# Editing a nanobody against a betaproteobacterial recombinase

The target is a recombinase from Betaproteobacteria, possibly one domain of it: MSARLYKEFVLSGPAVWQLVKELVREHAKAYIERGTPLRVIFTTEERRRSVEANAHYWGYVLRSIAEQAWVNDRQFDADTWHEYYAGLYCPKVEFVLPTGEIATRRKSTSEMGQKEFAEYVTRVQSNAAQEHAVEFTNGF

The starting nanobody, numbered sequentially like the target: EVKLVESGGGLVQPGGSLRLSCAASGSTSSIRRMGWYRQTPGKQRDLVADIFAGIMTRYGDSVKGRFTISRDNTKNTVYLQMNSLKPEDTAVYYCYGWAKGGFDYWGQGTQVTVSS

Co-folded model of the target and the binder:
């Protein structure tokens, strides 16, 4: 037995549930006896964006833009480029004020799920490449 | 808590020029993007021009080369210089502002009419 068991499933249908049941049947008793019982977490598949996705956006995408793009003989930092693109590409959302009035604001990138965030980052990269001559290399 | 007030609209002949102004008042330090949209009856508002951080500009395709947006950072005022005006530029022009925290602000609009 390994020192640690970690498995993730997406419950897309009954067949996947059978796989979950088999894993529990095979392992649960042994881990109870070791004093390290299995922990099960149920969440929706639309997770908050991963640490890796956020690090890619800030550490690679925005950094590349900050280092390569020039506007009127100036460069701007990653925070400024984030504000720029968030203002362009974050969608509007409605919310209810304490008075009962409906107001709108732009969604924060922190409120985006993983798929929505990936699409947003793609739009940012496309615009930066097209409008600011930023190069994003997948070649390592 | 931001108010945007447009001025400078009016009637002008084709080929003429106008300069629109939009003054922002209130909690203006958070405003990062200001600009202009225009609307004709029955249509959605279209981007005319905006300016981010006082220097990054965008223009609608139909106005590139004819219109110039600028911002006076000391007065929180944005200007739209409109040259070589055409009848199709006739619209209500709205000042637009975007602030940190994601809030949008709109002015009441100023009419621009380009007609013989």
């Amino acid at each position: 037995m390994s020192a640690r068991l970690y498995k993730e499933f997406v419950l897309s249908g009954p067949a996947v549930w059978q796989l979950v049941k088999e894993l529990v049947r095979e392992h649960a008793k042994a881990y109870i006896e070791r004093g390290t019982p299995l922990r099960v977490i149920f969440t929706t598949e639309e997770r908050r964006r991963s640490v890796e996705a956020n690090a890619h956006y800030w550490g690679y995408v925005l950094r590349s833009i900050a280092e390569q793009a020039w506007v009127n003989d100036r460069q701007f930092d990653a925070d400024t480029w984030h504000e720029y693109y968030a203002g362009l590409y974050c969608p509007k959302v409605e919310f209810v004020l304490p008075t009962g009035e409906i107001a709108t604001r732009r969604k924060s990138t922190s409120e985006m799920g993983q798929k929505e965030f990936a699409e947003y980052v793609t739009r940012v990269q496309s615009n930066a490449a097209q409008e600011h001559a930023v190069e994003f290399t997948n070649g390592f | 808590e931001v108010k945007l007030v447009e001025s400078g609209g009016g009637l002008v002949q084709p080929g003429g020029s106008l300069r629109l102004s939009c003054a922002a008042s209130g909690s203006t330090s958070s405003i990062r993007r200001m600009g202009w949209y225009r609307q004709t009856p029955g249509k959605q508002r279209d981007l005319v021009a905006d300016i981010f951080a006082g220097i990054m500009t965008r223009y609608g395709d139909s106005v590139k080369g004819r219109f110039t947006i600028s911002r006076d950072n000391t007065k929180n005022t944005v200007y739209l210089q409109m040259n070589s005006l055409k009848p199709e530029d006739t619209a209500v022009y709205y000042c637009y502002g975007w602030a940190k925290g994601g809030f949008d602000y709109w002015g009441q609009g100023t009419q621009v009419t380009v007609s013989s």

All structures and binding outcomes here are computer predictions, not measurements.

## A53L and M56I

Q: If A53L and M56I were the only differences from the starting nanobody, would predicted binding stay the same?

A: No, it would increase, and this candidate becomes the current lead. In CDR2, L53 grazes target T80, where alanine had no steady contact. I56 keeps methionine's contacts with a hydrophobic patch of target V71, F76, W81 and Y84, while binder K100 loses its salt bridge to target E83. This pairing cannot show which edit helps.

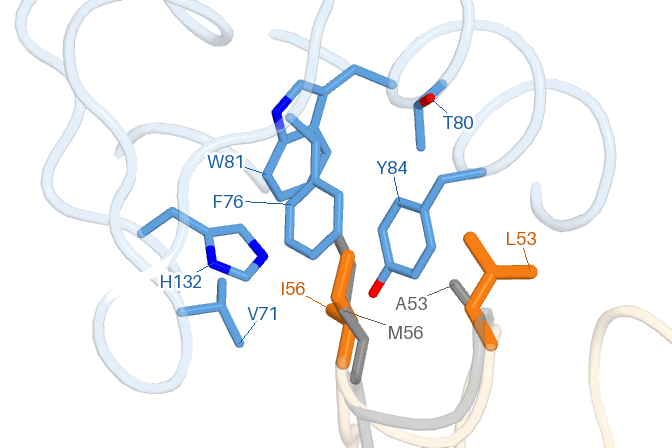
M56I and A53L near target V71, F76, T80, W81 and Y84, with old side chains gray, new ones orange and target residues blue. Throughout, dashed lines are the polar contacts of just the one model drawn; the text counts only contacts that most of the models share.

## D50Q

Q: Suppose someone swaps in D50Q. Is that a predicted upgrade for binding?

A: No, a downgrade, so the current lead stays. D50 in CDR2 has no steady target contact, yet with glutamine the nanobody finds no reliable placement. The contacts do not explain why.

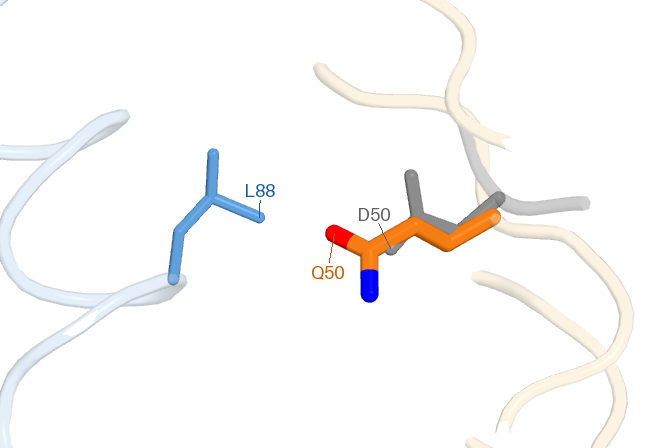
D50Q, shown with target L88.

## D104G

Q: Does D104G make the modelled binder stickier to the target?

A: No, less sticky, and it is dropped. D104 in CDR3 forms salt bridges with target strand residues K92 and R106, whereas glycine makes only a backbone hydrogen bond to target T104. Binder R33 leaves target Y84 and L88, hydrogen-bonds to the G87 backbone and nears the like-charged K92. Losing the acid probably unsettles the pose.

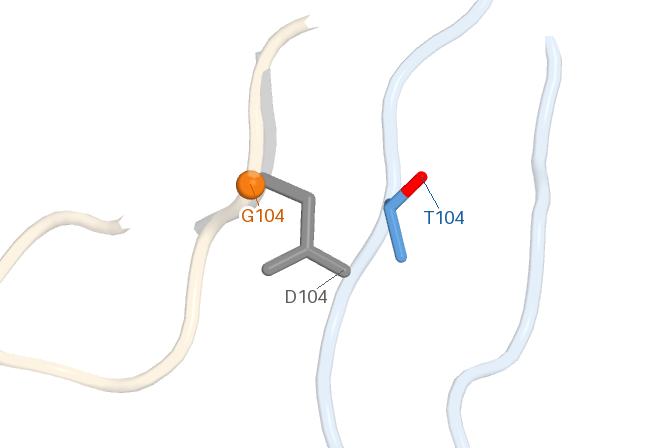
D104G and target T104, with the old binder laid onto the new pose.

## F103I

Q: If F103I were the only difference from the current lead, would predicted binding stay the same?

A: Yes, about the same, and the current lead keeps F103. This CDR3 ring rests against target F95, while isoleucine makes no steady contact. That packing appears to contribute little.

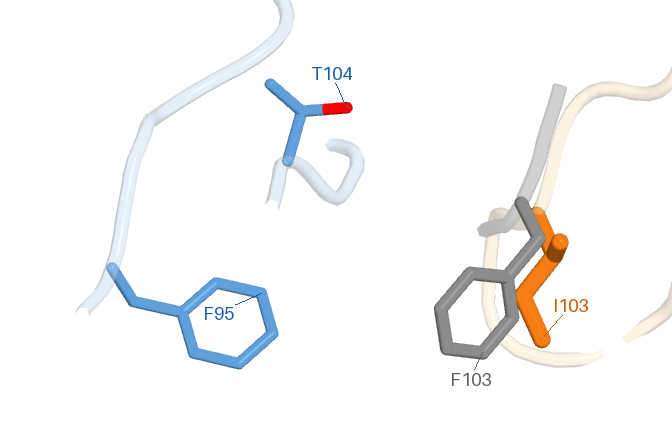
F103I beside target F95 and T104.

## F52L and D104L

Q: Would swapping in F52L and D104L be an upgrade for computed binding?

A: No, a large downgrade, with no dependable pose, so neither is kept. F52 in CDR2 lies against E83 and Y84 on a target helix, and D104 pairs with target K92 and R106. Leucines supply neither the ring nor the charge, and either loss could be responsible.

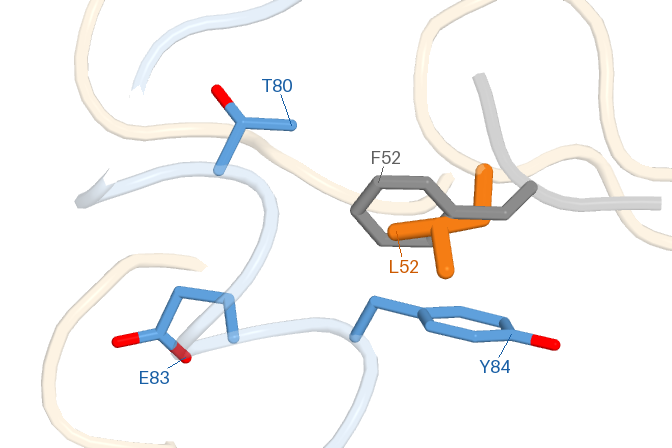
F52L beside target T80, E83 and Y84.

## I55V

Q: Is I55V expected to make the binder stickier?

A: Yes, stickier, and this candidate becomes the current lead. I55 in CDR2 touches target loop residues N72, R74 and F76, while valine touches only F76. Fewer contacts do not readily explain a gain, though the shorter side chain may sit more comfortably beside the polar N72 and R74.

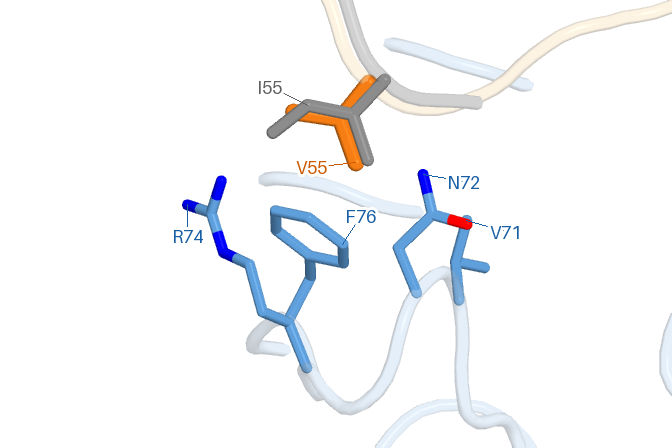
I55V beside target V71, N72, R74 and F76.

## D50Q with V55 in place

Q: If D50Q were the only difference from the current lead, would modelled binding stay the same?

A: No, it would decrease sharply, so D50 stays. Q50 brushes target L88, and new contacts join binder R33 to target G87 and binder K64 to target E131. However, binder W98 leaves target G87, and binder G102 loses its backbone hydrogen bond to target R106. The aspartate may support CDR3 indirectly.

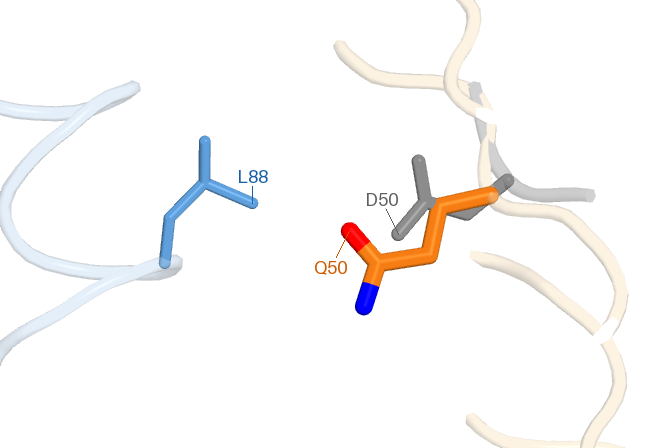
D50Q next to target L88.

## R33N and I56A

Q: Suppose R33N and I56A go in together. Is that a predicted upgrade?

A: No, a steep downgrade, and both are discarded. R33 in CDR1 leans on target L88, and I56 covers the target's hydrophobic patch. With both shortened, no convincing pose emerges. Alanine is plausibly too small for the patch, but the two effects cannot be separated.

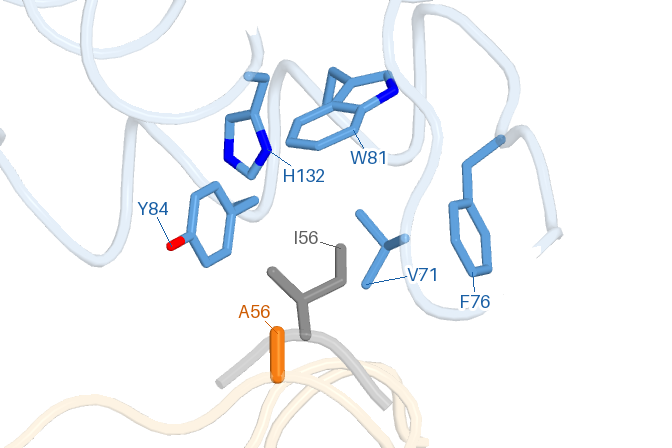
I56A facing target V71, F76, W81 and Y84.

## G101S, F103Y and D104Q

Q: Do G101S, F103Y and D104Q make the modelled binder stickier?

A: No, less sticky, so the current lead stands. In CDR3, S101 adds a light touch on target R106 to glycine's on R105, and Y103 contacts target A103 instead of F95. Q104 trades the salt bridges for a hydrogen bond to target K92, and binder W98 leaves target E83. The missing charge is a likely contributor, given D104G, but is not isolated here.

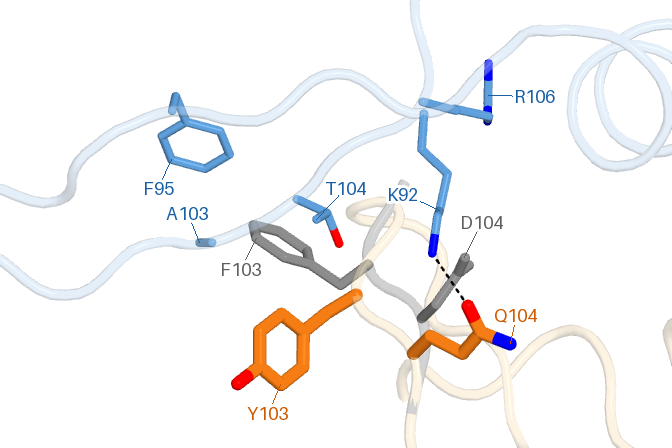
D104Q and F103Y among target K92, F95, A103 and R106.

## L53F, Y96T and F103M

Q: If only L53F, Y96T and F103M set a candidate apart from the current lead, would predicted binding stay the same?

A: No, it would fall a long way, and none is kept. Beforehand, L53 and Y96 only skim target T80 and R106, respectively, and F103 meets target F95. Afterward, the binder cannot be placed reliably. Such modest contacts do not account for so large a loss.

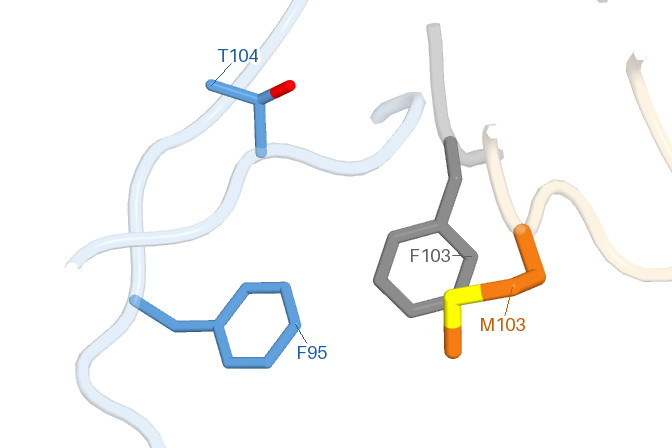
F103M near target F95 and T104.

## R33H

Q: Would swapping in R33H be an upgrade for predicted binding?

A: No, a downgrade, and R33 stays. Arginine packs against target L88. Histidine keeps that contact, adds target Y84 and G87, and hydrogen-bonds to the Y84 backbone. Binder W98 loses target E83, though, so the added contacts may come at the expense of CDR3's fit.

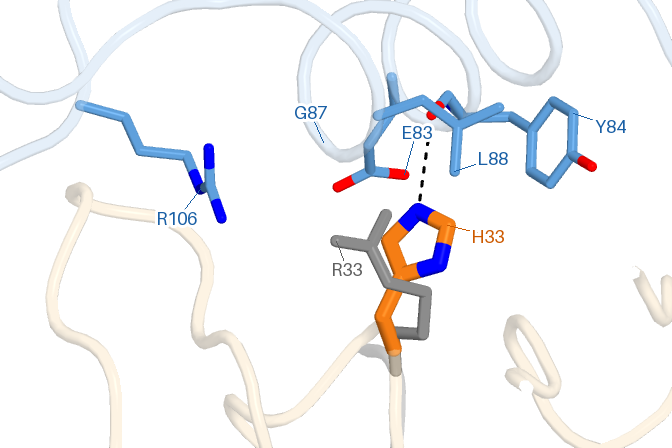
R33H near target E83, Y84, G87 and L88.

## I56F

Q: Does I56F make the binder stickier in the prediction?

A: No, less sticky, and it is set aside. Both side chains reach target V71, F76, W81 and Y84, so the contacts do not distinguish them. A rigid ring may be too bulky here, even among aromatic neighbors.

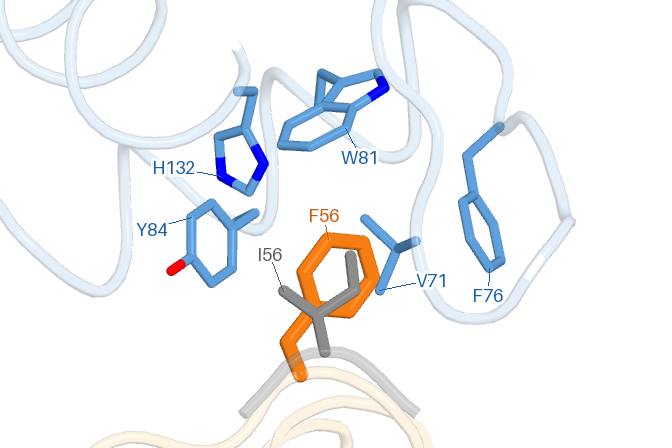
I56F against target V71, F76, W81 and Y84.

## I56M

Q: If I56M were the only difference from the current lead, would computed binding stay the same?

A: No, it would decrease, so I56 remains. Methionine meets the same target residues, but compact, branched isoleucine may fit them better than a flexible chain. This reversal suggests that M56I contributed to the first candidate's gain.

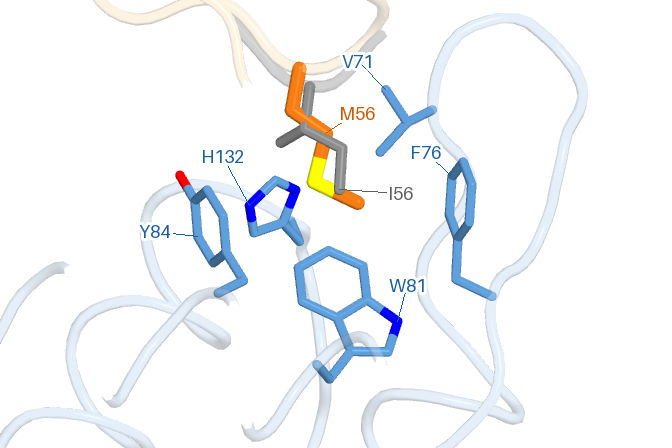
I56M against target V71, F76, W81 and Y84.

## R33L, A99T and G102Y

Q: Suppose someone swaps in R33L, A99T and G102Y. Is that a predicted upgrade?

A: Yes, an upgrade, and all three enter the current lead. In CDR3, G102 offers just a backbone hydrogen bond to target R106. Y102 instead packs against target E83, A86, G87 and R106 and hydrogen-bonds to the E83 backbone. L33 only grazes target Y84 and L88, position 99 has no steady contact before or after, and binder K64 gains a salt bridge to target E131. Tyrosine's broad footing is a plausible explanation, but no edit is tested alone.

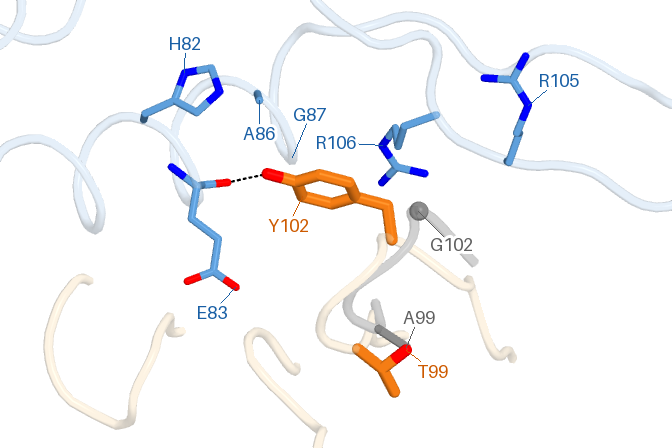
G102Y and A99T near target E83, A86, G87 and R106.

## I56F with L33, T99 and Y102 in place

Q: Is I56F expected to make this version stickier?

A: No, less sticky again, so isoleucine stays. The ring touches the same hydrophobic patch, and the salt bridge from binder K64 to target E131 disappears. Extra bulk may be nudging the nanobody out of position.

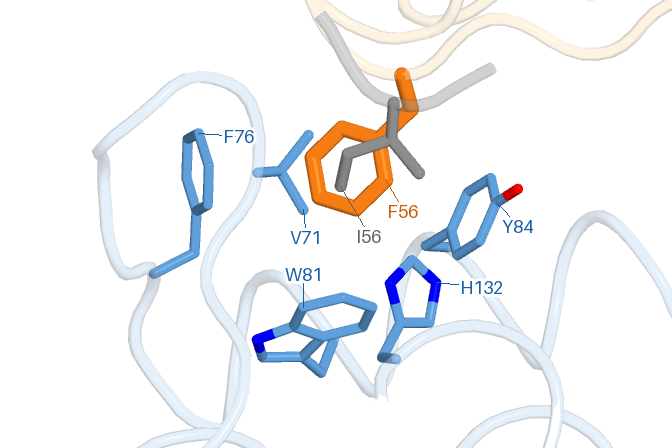
I56F beside target V71, F76, W81 and Y84.

## R32N, F52I and K100H

Q: If R32N, F52I and K100H were the only differences from the current lead, would predicted binding stay the same?

A: No, it would drop steeply, with no trustworthy pose, and all are rejected. Each original residue meets target E83: R32 in CDR1 by a salt bridge, K100 in CDR3 faintly, and F52 by packing that extends to target T80 and Y84. Removing positive charges and a ring together probably undermines the hold on this helix.

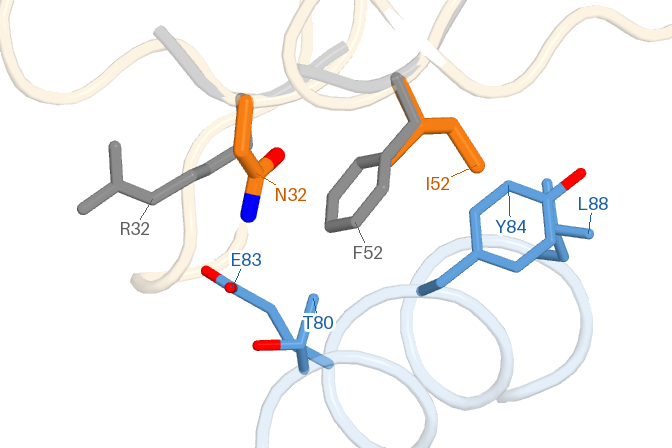
R32N and F52I near target T80, E83, Y84 and L88, with the candidate laid onto the earlier design's pose.

## The resulting nanobody

The best design carries R33L, A53L, I55V, M56I, A99T and G102Y. It is predicted to bind far better than the start, with moderate confidence in its interface.

Its sequence is: EVKLVESGGGLVQPGGSLRLSCAASGSTSSIRLMGWYRQTPGKQRDLVADIFLGVITRYGDSVKGRFTISRDNTKNTVYLQMNSLKPEDTAVYYCYGWTKGYFDYWGQGTQVTVSS

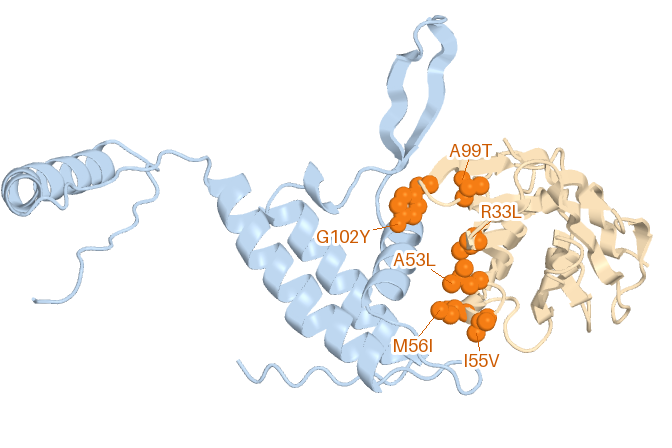
The whole final complex, with the target pale blue, the binder pale orange and side chains that differ from the start as orange spheres.

## What the predictions favor

At the target's V71, F76, W81 and Y84 patch, the predictions favor compact, branched hydrophobic side chains: isoleucine at binder position 56 over methionine or phenylalanine, and valine at 55 over isoleucine.

Along the target helix from T80 to L88, the preferred design places aromatic F52, W98 and Y102, with R58 against target L88, although none of these is tested alone. Opposite charges meet around them: binder R32 with target E83, binder D104 with target K92 and R106, and framework K64 with target E131. Binder Y96 also hydrogen-bonds to target R106.

The predictions argue against removing the acid at binder position 104, or using glutamine at 50 or histidine at 33. Both candidates lacking F52 fare far worse, though each carries other edits, while position 103 tolerates isoleucine. On this target, fit and charge pairing appear to matter more than adding contacts.